Fitting a minibinder to a zinc/iron-chelating domain protein

A glutamate on a loop is the landmark of this site, offering a binder a negative charge, a side chain to lean on and backbone atoms for hydrogen bonds. It belongs to our target, a zinc/iron-chelating domain-containing protein from Thermoprotei. Every structure and binding outcome here is computed, not measured.

The target: MYVKPLCPKNCFKCCLNTEMILAPSDIAKLEALGFSKDEFTYFDGFFWRLRNINGKCVFLNDKGKCTIYRYRPLGCRAYPVIYVEGLGFTFDEECPAINTLTTKDLAIGKELIKKILSEYGIKL

The starting 88-residue minibinder: GRRRRRELRREAERIYRELRRYKEILKQQPPEEHEEAGVLIAQMINAAFAFLRGEDVNVRVGENRLDLTEDPARGLRRLRELLERVKQ

Backbone model:
Amino acid sequence: MYVKPLCPKNCFKCCLNTEMILAPSDIAKLEALGFSKDEFTYFDGFFWRLRNINGKCVFLNDKGKCTIYRYRPLGCRAYPVIYVEGLGFTFDEECPAINTLTTKDLAIGKELIKKILSEYGIKL
Amino acid sequence: GRRRRRELRREAERIYRELRRYKEILKQQPPEEHEEAGVLIAQMINAAFAFLRGEDVNVRVGENRLDLTEDPARGLRRLRELLERVKQ
């Protein structure tokens, strides 16, 4: 289950300077595929987050494609549905495709984000 | 003409600033009471900013169609109407 924006051709904007939170289950899944935890995530004091190299998500290749698309973290599957402190669930205005989203997409994204947070013991 | 285009750009800039200011106002309220408003504001900010960058804009905002390309004056009046409705 994932949010389905109609992205512009060759868009990878969401993979630039990402701050994506990784659920513990996301980390376990990627480790099971052979990735080292330290290579794709870092701890910010509260959450594990997806690592960038030179301003790009560690999994974004030189052709602008995610090398783990089939195994995307829950947060990447929810994007561009996000949770903003003070606002709650909303669409990321930086994503050029948010005007293609529906209330169904919002509901799916909320469910995915709630799962991430529940794995951290946070109940919204 | 050129004067009309400047007037439309100024109106779009005013709307964009109002949208961002209202977004900050919403942050001071319980999120569960304005989720729908927050989502609409994000879509409107995105559309207004695209217009200001000179891009074609024919998009959905909630259940409403917003066209700032073919008839920008009408589109901006529509965008302002949507903003005022969200504030209520």

That glutamate is E93, and it forms salt bridges with R20 and K23 on the binder's first helix, which also rests against target L87. The binder's second helix runs past target T90, F91, I98 and L106, while a binder strand meets target N99. Each trial makes one or more swaps in the template, meaning the best design so far.

The first trial, P31S in the binder's second helix, is predicted to be harmless but brings no gain. Proline sits against target L87 and G88, whereas serine only grazes G86. Small new contacts nearby may compensate. The template stays as it is.

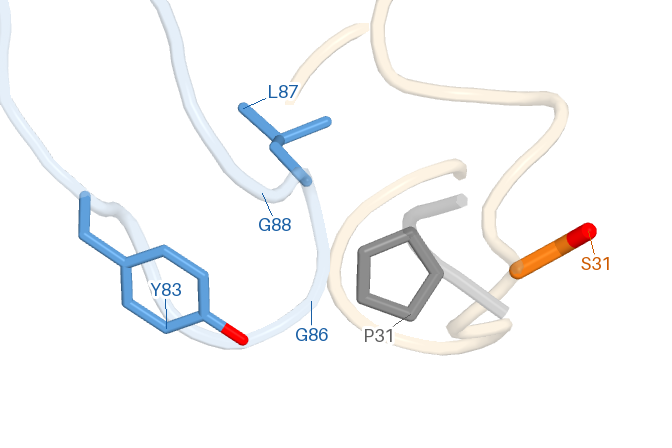
P31S near target Y83, G86, L87 and G88, with the old side chain gray, the new one orange and target residues blue. Throughout, dashed lines are the polar contacts of just the one model drawn; a bond that most other predictions lack is treated as absent in the text.

A42S, midway along that helix, is predicted to diminish binding sharply. Alanine nestles against target F91; serine instead hydrogen-bonds to T90 and the F91 backbone, and binder Q43 loses its bond to the target's I98 backbone. A small nonpolar group seems to suit this spot better, and alanine stays.

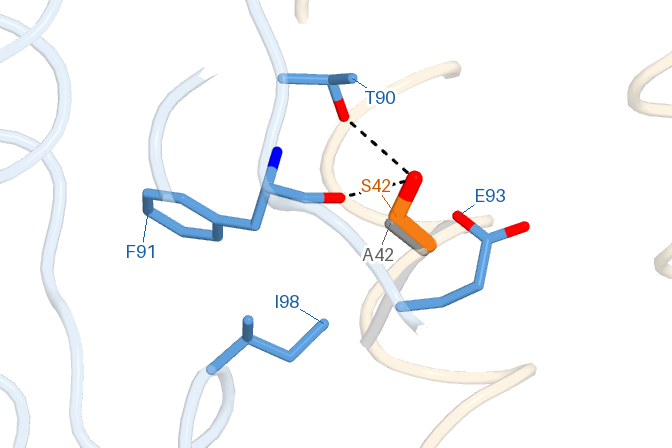
A42S with target T90, F91, E93 and I98.

K27L, in the first helix, is strongly disfavored by the calculation and is dropped. Leucine touches target G86 and L87 just as lysine does, but binder L26, G38 and A42 lose their respective contacts with target L87, T90 and F91. The swap may shift how the binder sits.

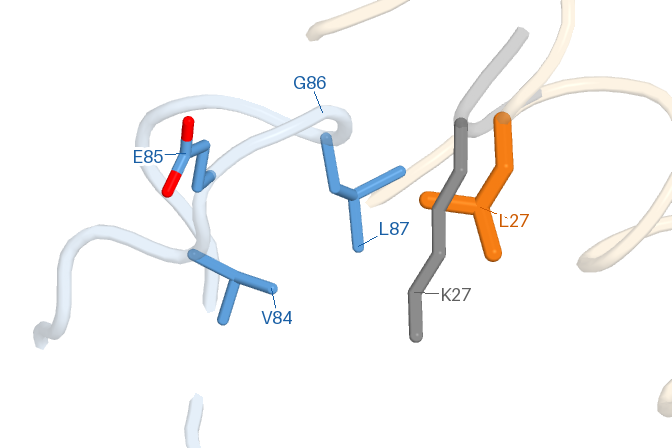
K27L beside target V84, E85, G86 and L87.

F49R, in the second helix, is expected to help. Phenylalanine has no lasting contact with the target, while arginine reaches E93 with a salt bridge and a hydrogen bond to its backbone. A positive charge plausibly suits this acidic loop, although binder N46 trades its own bond to the E93 backbone for one to target N99. This becomes the template.

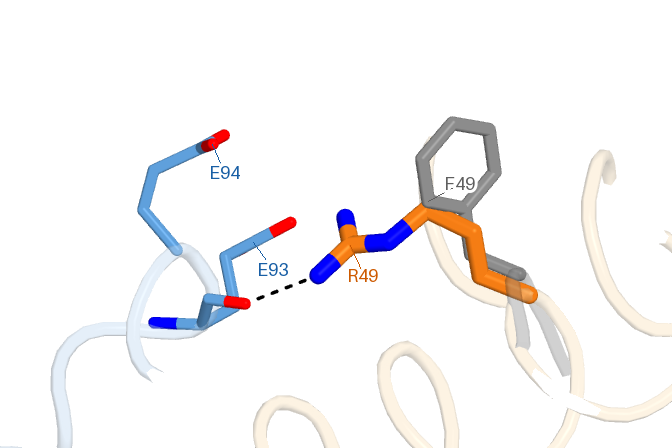
F49R with target E93 and E94.

One turn back, N46E underperforms in silico. Asparagine hydrogen-bonds to target N99 and the C95 backbone; glutamate merely lies against P96 and I98. It lacks the amide's hydrogen-bond donor and brings negative charge to an acidic loop, either of which could explain the result. N46 is retained.

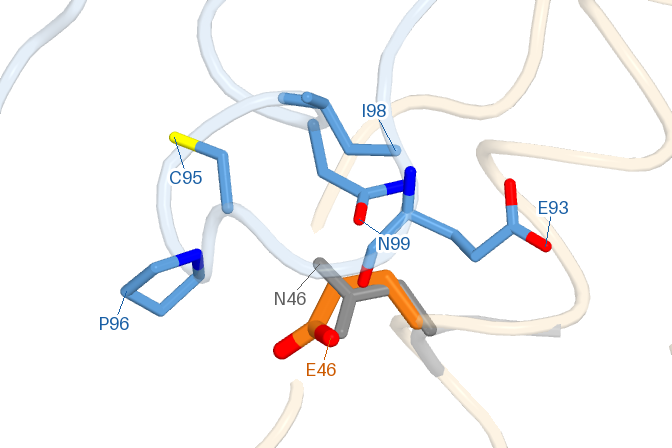
N46E among target E93, C95, P96, I98 and N99.

Together, I25V and R49Q are predicted to boost binding. Position 25, in the first helix, makes no consistent target contact before or after, and glutamine at 49 gives up arginine's hold on target E93. Binder N46, however, regains its bond to the E93 backbone. That may outweigh the lost salt bridge, but neither swap can be credited alone. Both enter the template.

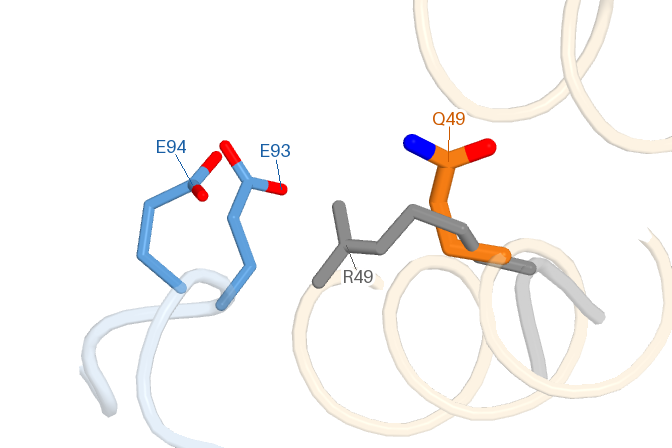
R49Q with target E93 and E94.

E35F, in the second helix, is expected to hurt badly. Glutamate lies against target L106 and K110 and pairs with the lysine's charge. With phenylalanine, no reliable bound arrangement emerges, so the new contacts are unknown. Losing the salt bridge is a reasonable suspect, and the template keeps E35.

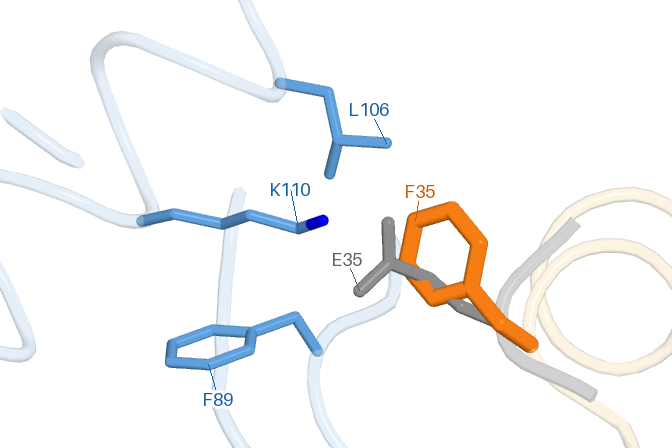
E35F with target F89, L106 and K110.

The second-helix pair G38D and A47E is predicted to be very harmful. Aspartate keeps glycine's backbone hydrogen bond to target T90 and adds contact with L87. Glutamate hydrogen-bonds to target N99, which alanine hardly reaches, while binder Q43 loses its backbone bond to N99. A charge beside leucine or a disturbance around N99 could be responsible. Neither swap is kept.

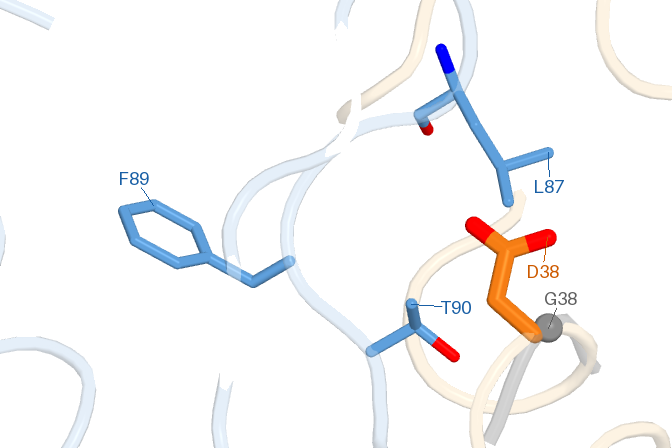
G38D beside target L87, F89 and T90.

Combining L26F in the first helix with R60L in the strand underperforms by a wide margin in silico. Position 26 still touches target L87, and the backbone at 60 still bonds to N99. Binder E35 slips off target L106, but that also happens with P31S, so the contacts do not explain this result. The pair is discarded.

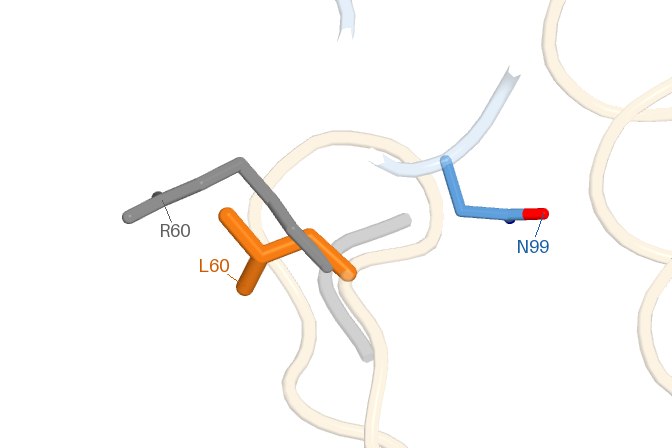
R60L next to target N99.

The calculation strongly disfavors N46H. Histidine rests on target P96 and I98 and bonds to N99, but asparagine's bonds to the E93 and C95 backbone disappear. The ring can donate a hydrogen bond, so the difficulty is probably its size and geometry. The template is unchanged.

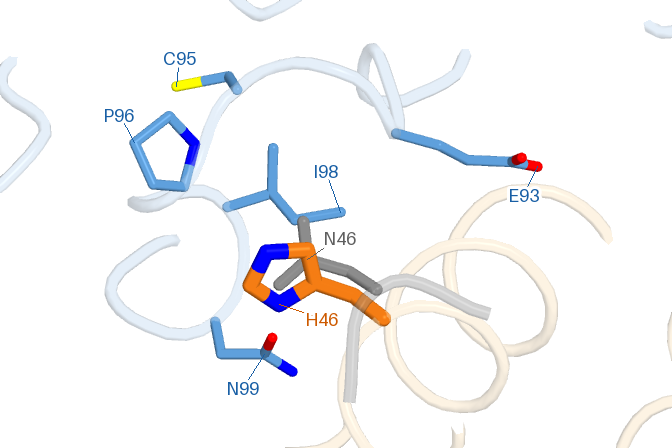
N46H among target E93, C95, P96, I98 and N99.

H34I, early in the second helix, outperforms the template in silico. Histidine has no stable partner on the target, whereas isoleucine settles against L87. Binder L26 draws back from that leucine, but the new pairing of hydrophobic side chains appears to be worth more. I34 joins V25 and Q49 in the template.

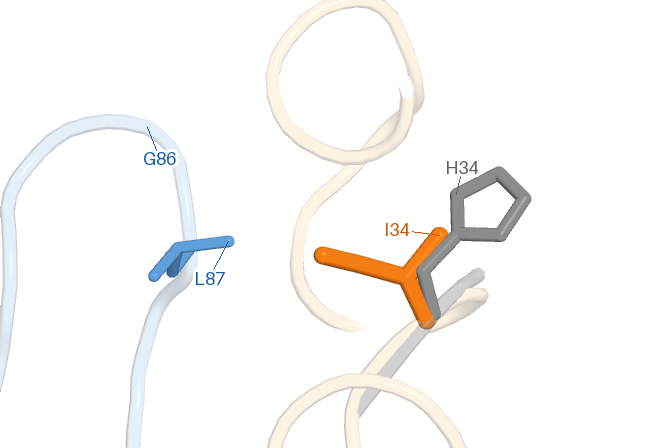
H34I with target G86 and L87.

V39I, in the same helix, is expected to neither help nor hurt. Isoleucine keeps valine's contacts with target F91 and L106 and also reaches T90. Meanwhile binder G38 loses its bond to T90, and E35 loses its packing against L106 and K110. These changes may cancel, and valine stays.

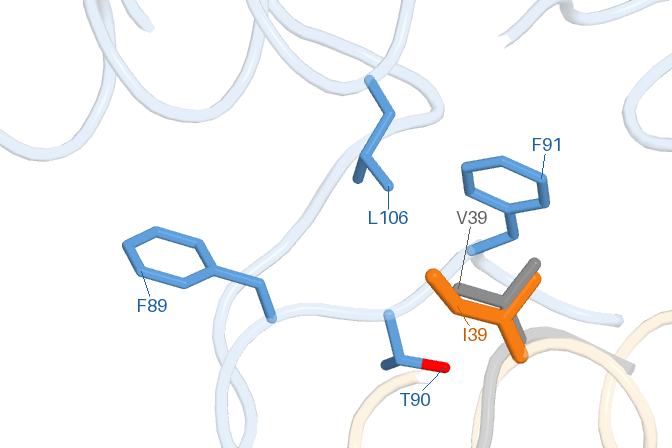
V39I with target F89, T90, F91 and L106.

Further along, I45V is predicted to be harmless. Both side chains lean on target E93, suggesting that isoleucine's extra carbon adds little. With nothing gained, the template keeps I45.

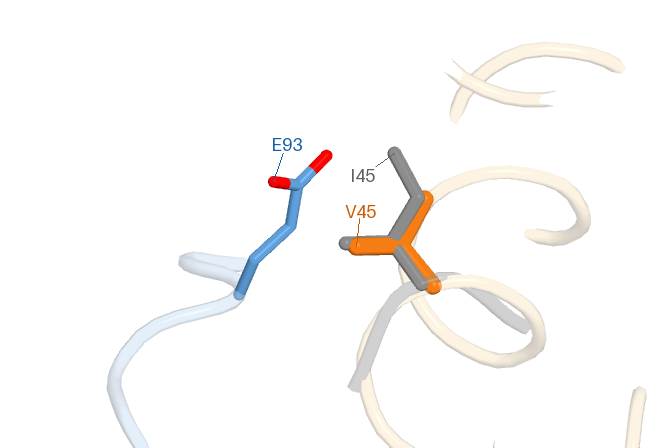
I45V beside target E93.

N46D is predicted to diminish binding greatly, and is rejected. Asparagine bonds to the target backbone at E93 and C95 and touches I98; the aspartate variant cannot be placed on the target with confidence. Since the side chains are nearly the same shape, the likely cause is replacing a neutral donor with a negatively charged acceptor.

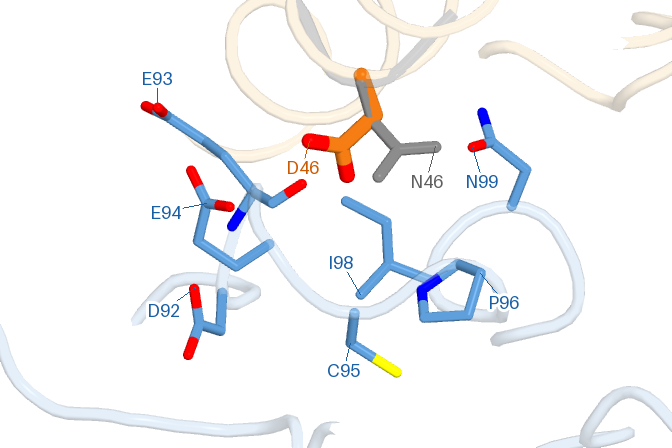
N46D, overlaid on the template's pose, with target D92, E93, E94, C95, P96, I98 and N99.

V59I in the strand, made with A73E in the third helix, is expected to hurt. Position 59 touches target N99 either way, and 73 has no persistent target contact. Binder N46 and Q49 gain hydrogen bonds, but E35 and V39 come away from target L106, and Q43 loses its bond to the I98 backbone. Those losses may dominate, though the swap responsible is unclear. Neither carries forward.

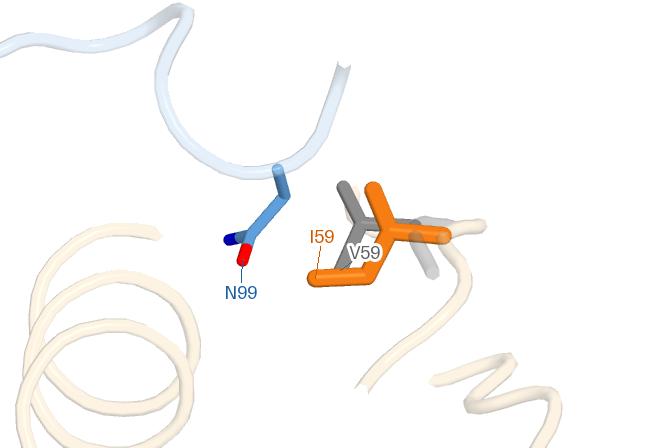
V59I next to target N99.

L26Q in the first helix with Q43T in the second is heavily disfavored by the calculation. In the template, L26 only brushes target G86 and L87, while Q43 lies against F91, I98 and N99 and bonds to the I98 backbone. The variant yields no trustworthy complex and is set aside. Threonine may be too short to stand in for glutamine, but the trial does not isolate it.

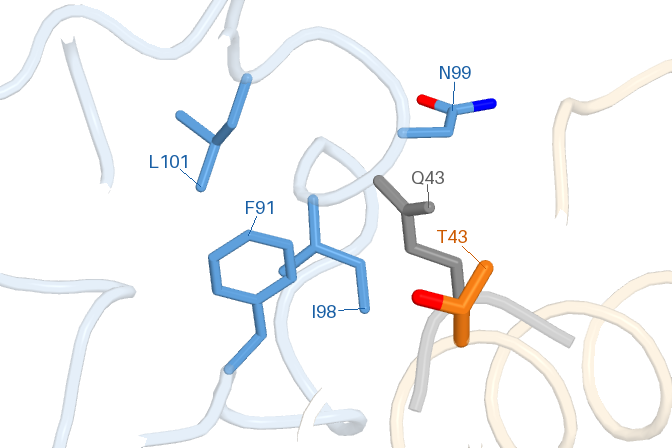
Q43T with target F91, I98, N99 and L101.

The best design carries I25V, H34I and F49Q relative to the start. It far outperforms that design in silico, and its interface is predicted with confidence.

Its sequence: GRRRRRELRREAERIYRELRRYKEVLKQQPPEEIEEAGVLIAQMINAAQAFLRGEDVNVRVGENRLDLTEDPARGLRRLRELLERVKQ

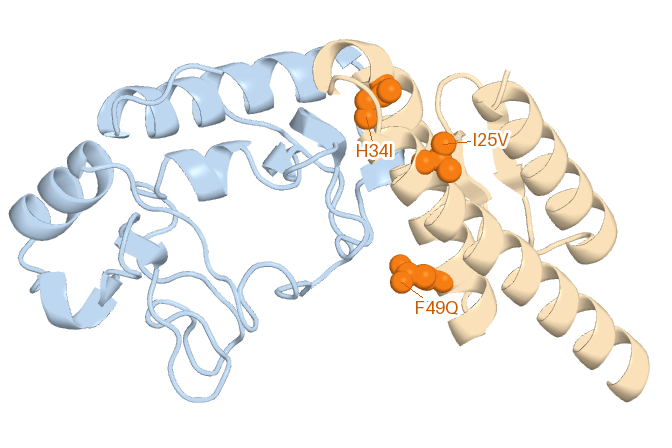
The final complex, with the target pale blue, the binder pale orange and side chains that differ from the start as orange spheres.

So what does this target want? The predictions favor a helix carrying neutral amides against the target backbone from E93 to I98. Binder N46 is the clearest case, since glutamate, histidine and aspartate all fare worse. Q43 looks important too, though it is changed only as part of a pair. Beside target F91, the preference is for small nonpolar alanine at binder 42. Valine and isoleucine serve about equally at 39 and 45, and isoleucine at 34 is favored against target L87.

Around this core, the favored design pairs binder E35 with target K110 and binder R20 and K23 with target E93. It keeps lysine at 27, with backbone bonds from G38 to target T90 and from R60 to the N99 region. A further positive charge at 49 appears dispensable. The predictions argue against an acid or a bulky ring at 46, serine at 42, and hydrophobic replacements like those tried at 27 and 35. They also caution against valuing a new hydrogen bond for its own sake: several variants gain one, lose an existing backbone bond and come out behind.